# Reading a minibinder's interface with a LarC family protein

Our target was a LarC family nickel insertion protein from Paenibacillaceae, possibly just one domain of it: MFDEHKQEHKEGGMVMLQTNIDDMNPEFCPYVSERLLLAGAHDVFWIPILMKKGRPGFLLNVLTHSNLIEAMETIVFEETTTLGMRYVWTECKRLERHWVDVETAWGTIGVKVGVMGGKTVQFAPEYAHCEAVAKANGIPLKTVYEAARRGYHDLQPVEGKDRNENQIK

We started from this 73-residue minibinder: GYEENAAAIEYYREQLRKIRRQLRNGDVDEGKANARALLRRLVDEFFDNKDLSQEQQDQIIELIREATDILMQ

The binder's second helix lay across the site. One end met the target's Glu126, Ala128 and His129, the middle passed Leu38, Gly40 and Trp99, and the other end reached Met14, His42, His65 and Arg94. The binder's third helix added contacts with target Leu38 and Asn67.

All structures and binding outcomes here came from computation, not experiment. Each variant was made from the running best, and its substitutions were carried forward only if it came out ahead.

## 1. F47Y

We began on helix 2, where binder Phe47 sat against target Met14, His42, Leu63, Cys92 and Arg94. F47Y was predicted to weaken binding, and the variant could not be placed reliably on the target. Tyrosine adds only a hydroxyl, so this pocket may have lacked the room or a partner for it.

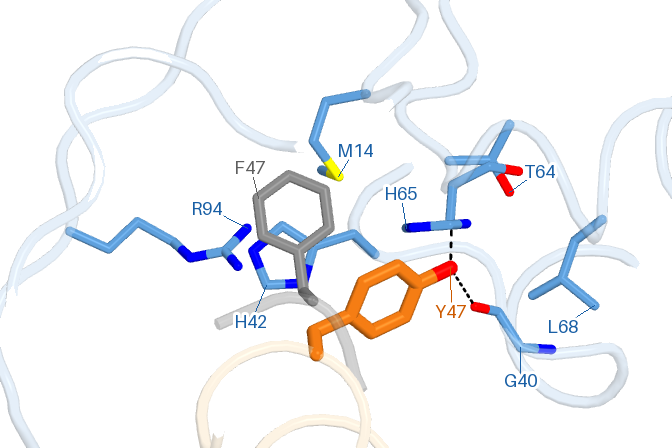
F47Y near target Met14, His42 and Arg94, with the old side chain in gray, the new one in orange and target residues in blue. Throughout, dashed lines are the polar contacts of just the one model drawn; only those that persist from model to model count as bonds in the text.

## 2. V43Q

One turn away, binder Val43 rested on target Gly40 and His42. V43Q came out behind in the prediction, with no dependable binding arrangement. A long, polar side chain probably fitted poorly so close to the target's backbone.

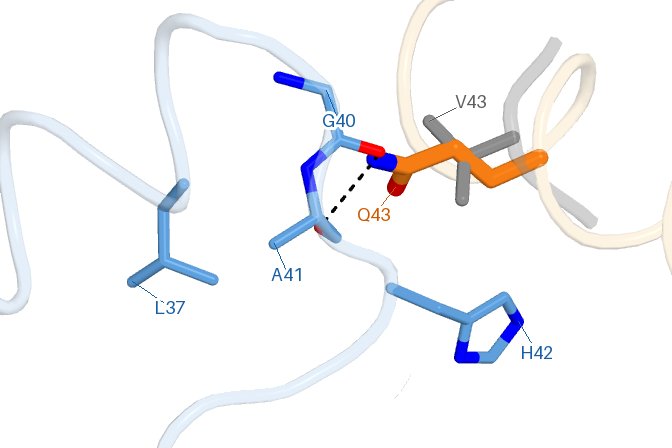
V43Q beside target Gly40, Ala41 and His42.

## 3. F46L

F46L replaced a binder ring that touched target His65, Asn67 and Leu68. Predicted binding was improved, and this became the running best. Leucine held on to His65 and Leu68 while giving up Asn67, suggesting that a smaller hydrophobic group sat more comfortably here.

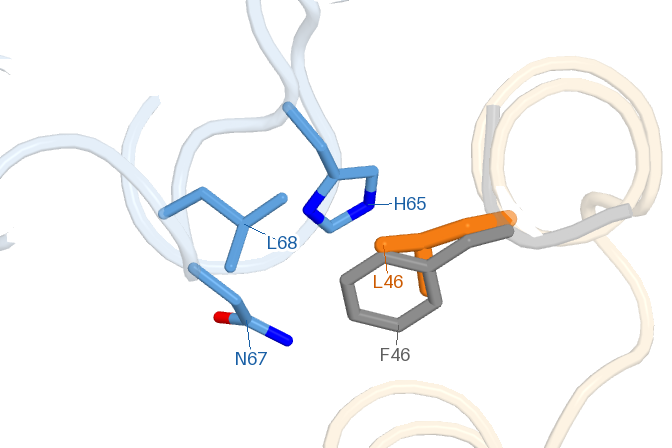
F46L with target His65, Asn67 and Leu68.

## 4. L39H and D48G

Binder Leu39 leaned on target Leu38, and binder Asp48 formed a salt bridge with target Arg94. Together, L39H and D48G came out ahead in the prediction, and both were kept.

The histidine retained the packing and added a hydrogen bond to Leu38's backbone, while the glycine only grazed target Met14 and Arg94. Binder Phe47 picked up target Thr64, although binder Arg40 lost its backbone bonds to the target and binder Asp44 its bridge to target Lys112. The new hydrogen bond may have helped, but neither substitution was tested alone.

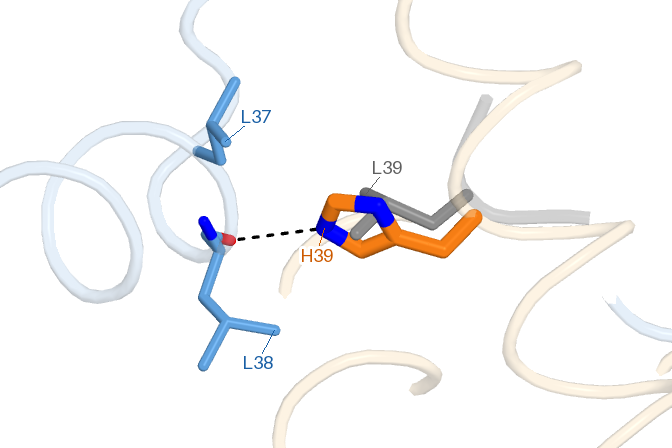
L39H next to target Leu37 and Leu38.

## 5. N34Y and R41M

Next came N34Y, where the asparagine hydrogen-bonded to target His129, and R41M, where the arginine lay against target Trp99. The pair was expected to hurt binding. Tyrosine rested on His129 and bonded to the backbone of target Thr108, methionine stayed on Trp99, and binder Arg36 lost contact with target Ala128. Losing either the His129 bond or the positive charge could have been responsible.

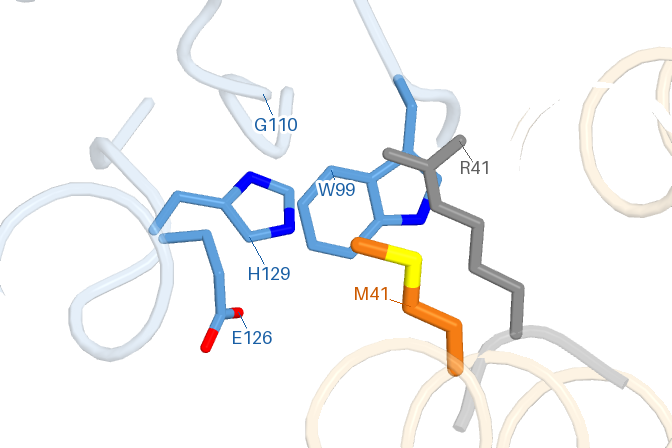
R41M among target Trp99, Glu126 and His129.

## 6. M72Q

Near the end of helix 3, binder Met72 only brushed target Leu38. With M72Q, predicted binding was essentially unchanged. Glutamine made equally faint contact, so there was probably little to gain or lose.

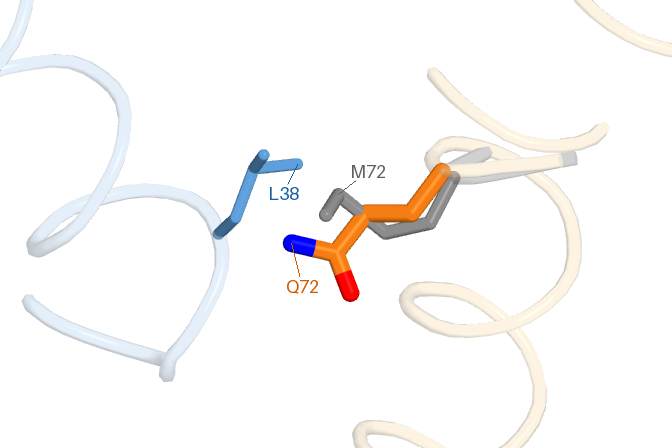
M72Q near target Leu38.

## 7. L46S and T68I

L46S replaced the leucine against target His65 and Leu68, while T68I replaced a helix 3 threonine that touched target Leu38 and bonded to its backbone. Predicted binding was sharply reduced, and no reliable complex emerged. Serine may have removed useful hydrophobic packing, isoleucine may have crowded Leu38, or both.

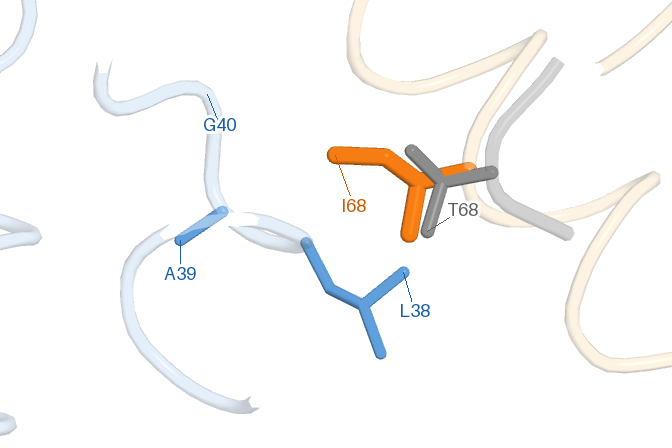
T68I beside target Leu38, Ala39 and Gly40.

## 8. A37V

Back on helix 2, binder Ala37 contacted target Glu126 and His129. A37V was predicted to strengthen binding and joined the running best. Valine had the same neighbors, and its extra methyl groups plausibly filled the space more fully. Binder Arg40 also gained hydrogen bonds to the backbone of target Leu37, Ala41 and His42, though these need not have caused the gain.

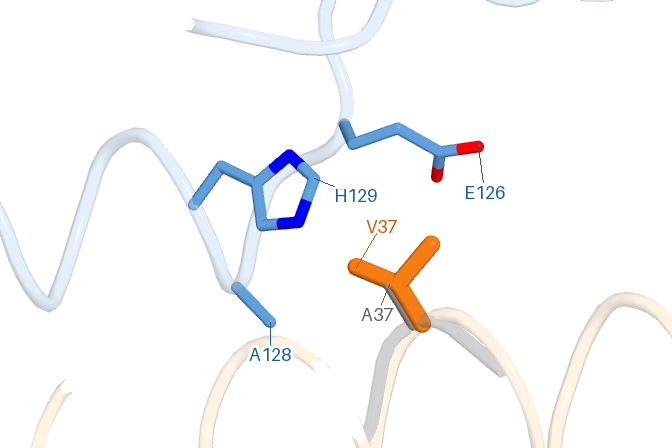
A37V with target Glu126, Ala128 and His129.

## 9. A33M and R41T

Binder Ala33 skimmed target Ala128, His129 and Ala132, while binder Arg41 now paired with target Glu126 as well as touching Trp99. A33M with R41T came out far behind in the prediction.

Neither new side chain held a stable contact. Binder Asn34 and Val37 lost their interactions with His129, binder Arg36 left Ala128, and binder Arg40 paired with Glu126 but approached the like charge of target Lys112. This whole stretch seemed to have loosened, and either substitution could have done it.

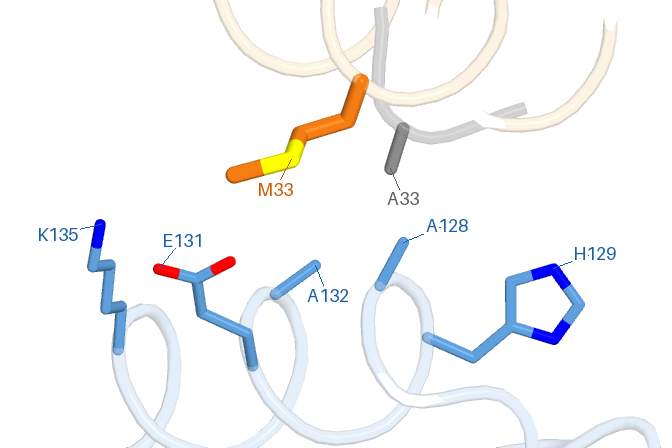
A33M near target Ala128, His129 and Ala132.

## 10. Q57A

Q57A removed a helix 3 amide that hydrogen-bonded to target Asn67. The variant came out about level in the prediction. Alanine hardly reached Asn67, but binder Asp58 bonded to it instead, perhaps compensating. Binder Arg40, Asp44 and Phe47 also reshuffled their polar contacts.

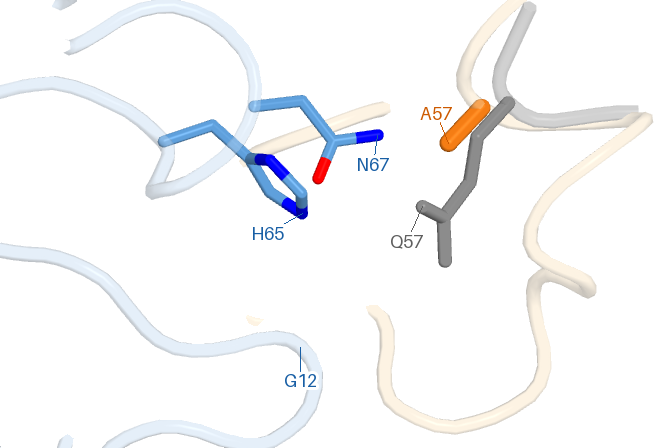
Q57A alongside target His65 and Asn67.

## 11. D29E

At the edge of the site, binder Asp29 made only glancing contact with target Ala132. D29E was expected neither to help nor to hurt. The longer acid found no lasting partner and presumably faced solvent.

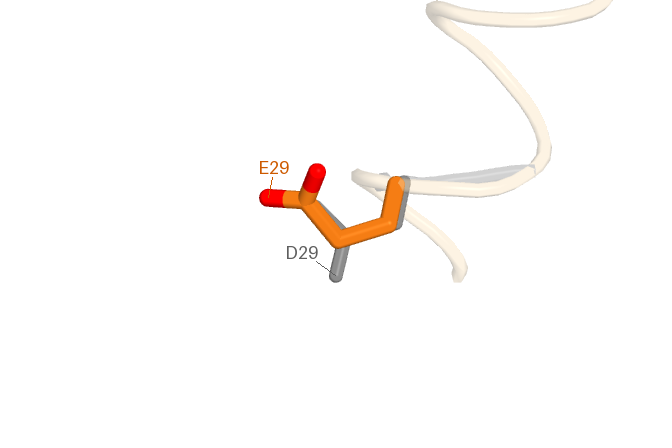
D29E, with no target residue near enough to be drawn.

## 12. Q54Y and M72I

Q54Y and M72I altered helix 3 residues that lightly touched target Asn67 and Leu38, respectively. Predicted binding stayed about the same. Tyrosine formed a hydrogen bond with target Glu11, and isoleucine remained at the fringe of Leu38. A peripheral bond must compete with water, which may explain the lack of benefit.

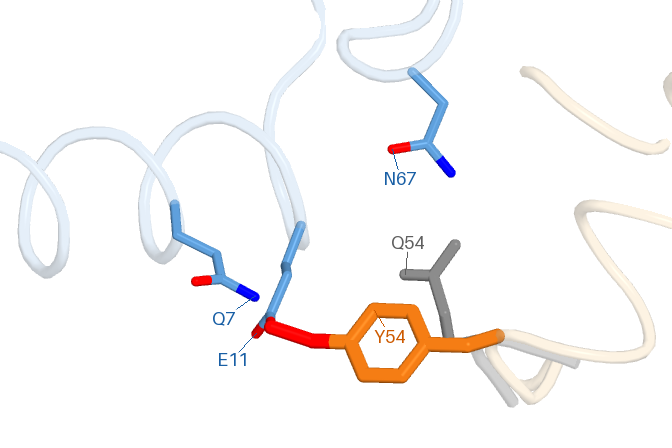
Q54Y with target Gln7, Glu11 and Asn67.

## 13. R36K and R40E

Binder Arg36 bridged to target Glu34 and touched Ala128, while binder Arg40 bonded to the backbone of target Leu37, Ala41 and His42. R36K with the charge reversal R40E left predicted binding roughly unchanged. Yet lysine kept only Ala128, and glutamate lost the backbone bonds and sat near the negative target Glu126. The contacts did not explain this tolerance.

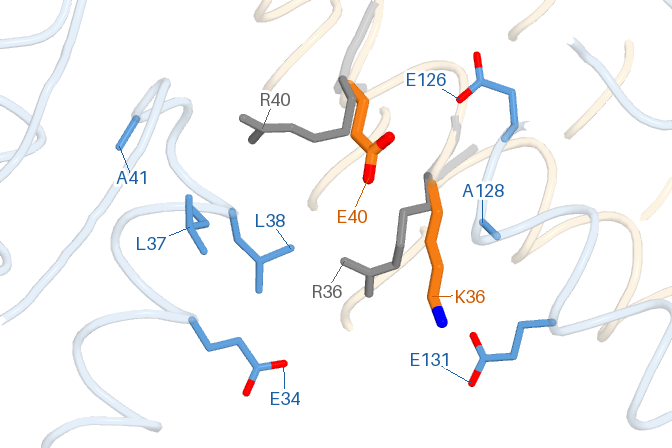
R40E and R36K among target Glu34, Leu37, Glu126 and Ala128.

## 14. R41H and F47L

R41H changed the arginine at target Trp99 and Glu126, and F47L changed the ring in the pocket around target Met14 and Leu63. Predicted binding was reduced. Histidine still rested on Trp99 and hydrogen-bonded to both partners, without the salt bridge. Leucine touched target Met14, His42 and His65 but missed Leu63, Cys92 and Arg94. An underfilled pocket and the lost charge pair were both plausible causes.

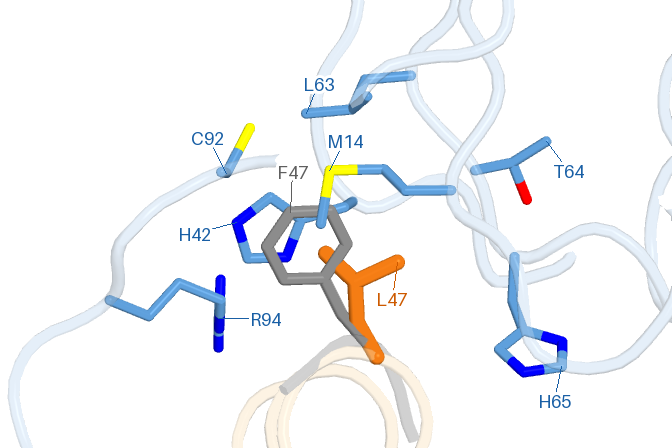
F47L with target Met14, His42, Leu63, His65 and Cys92.

## 15. I64V

On helix 3, binder Ile64 scarcely met target Leu38, Ala39 and Gly40. I64V made no appreciable difference to predicted binding. Valine still brushed Leu38 and Gly40, so the missing methyl group had probably contributed little.

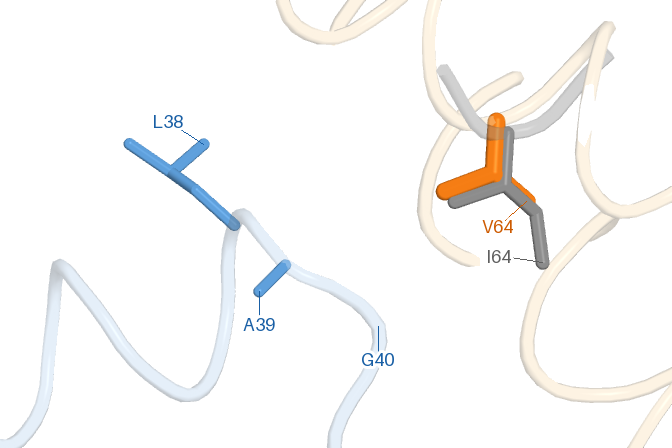
I64V near target Leu38, Ala39 and Gly40.

## 16. V43I and F47V

V43I enlarged the binder residue on target Gly40, while F47V shortened the one contacting target Met14, His42, Leu63, Cys92 and Arg94. The combination was predicted to weaken binding. Isoleucine stayed on Gly40, but valine reached only Met14 and Arg94, and binder Arg36 lost its bridge to target Glu34. Lost pocket packing seemed the likeliest reason, though V43I could have contributed.

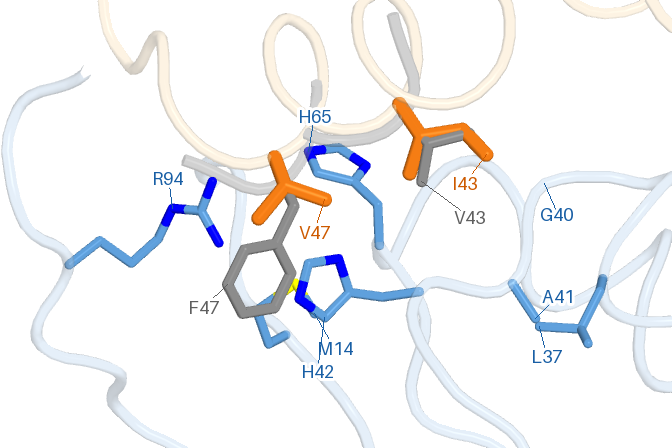
F47V and V43I beside target Met14, Gly40, His42 and Arg94.

## 17. D29L and T68A

D29L replaced the acid that grazed target Ala132, and T68A removed the hydroxyl bonded to the backbone of target Leu38. The pair was expected to help binding and became the running best. Leucine reached target Ala136, alanine still nestled against Leu38, and binder Ala33 settled onto target Ala128. Added hydrophobic contact may have outweighed the lost bond, or the smaller residue at 68 may simply have fitted better.

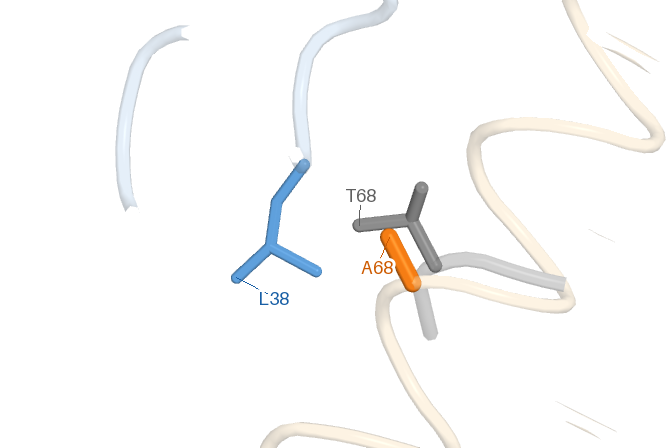
T68A next to target Leu38.

## 18. H39I and F47Q

Binder His39 touched target Leu38 and bonded to its backbone, while binder Phe47 now contacted target Met14, His42, Leu63, Thr64 and Cys92. H39I with F47Q came out behind in the prediction. Isoleucine only skimmed target Leu37 and Leu38. Glutamine kept Met14 and hydrogen-bonded to target His42 and Arg94, but left Leu63, Thr64 and Cys92. Apparently the new bonds could not repay the combined losses.

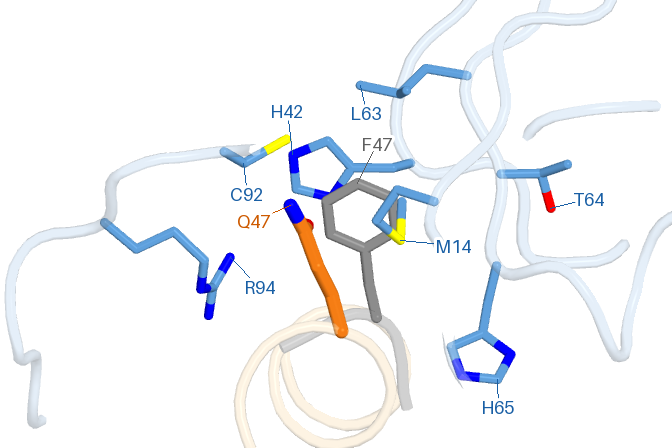
F47Q among target Met14, His42, Leu63 and Arg94.

## The best design and what the target wanted

Variant 17 was the best overall, far ahead of the start in the prediction. It carried D29L, A37V, L39H, F46L, D48G and T68A.

Here is its sequence: GYEENAAAIEYYREQLRKIRRQLRNGDVLEGKANARVLHRRLVDELFGNKDLSQEQQDQIIELIREAADILMQ

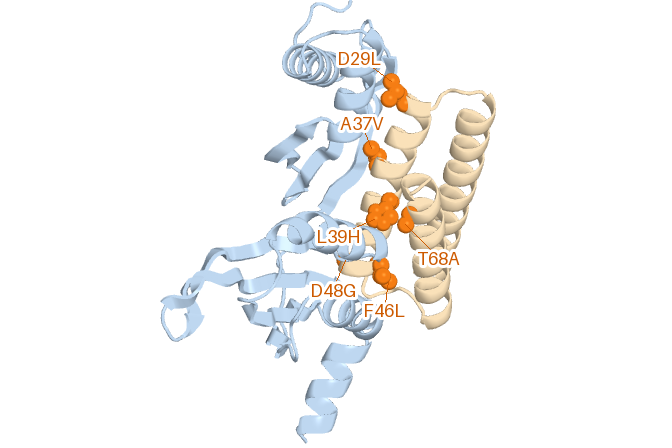
The final complex, with the target in pale blue, the binder in pale orange and side chains that differ from the start as orange spheres.

So what did the predictions favor? Helix 2 carried most of the interface, with Phe47 in the pocket lined by target Met14, His42, Leu63 and Cys92. Moderate-sized hydrophobic residues suited the surrounding surfaces: valine at binder positions 37 and 43, and leucine at 46. Of the retained substitutions, only A37V and F46L were tested alone.

With less certainty, because they changed in pairs, the predictions favored binder Asn34 at target His129, binder Arg41 at target Trp99 and Glu126, and leucine at 29 and glycine at 48 on the binder. Around target Leu38, they favored a hydrogen-bonding histidine at binder position 39 and a small alanine at 68. They were largely indifferent to the substitutions tried at binder positions 36, 40, 54, 57, 64 and 72, even when polar bonds disappeared.

As for what to avoid in the binder, the predictions went against glutamine at 43, serine at 46 combined with isoleucine at 68, and every variant that replaced Arg41 or Phe47. Overall, they favored well-fitted packing more consistently than extra hydrogen bonds.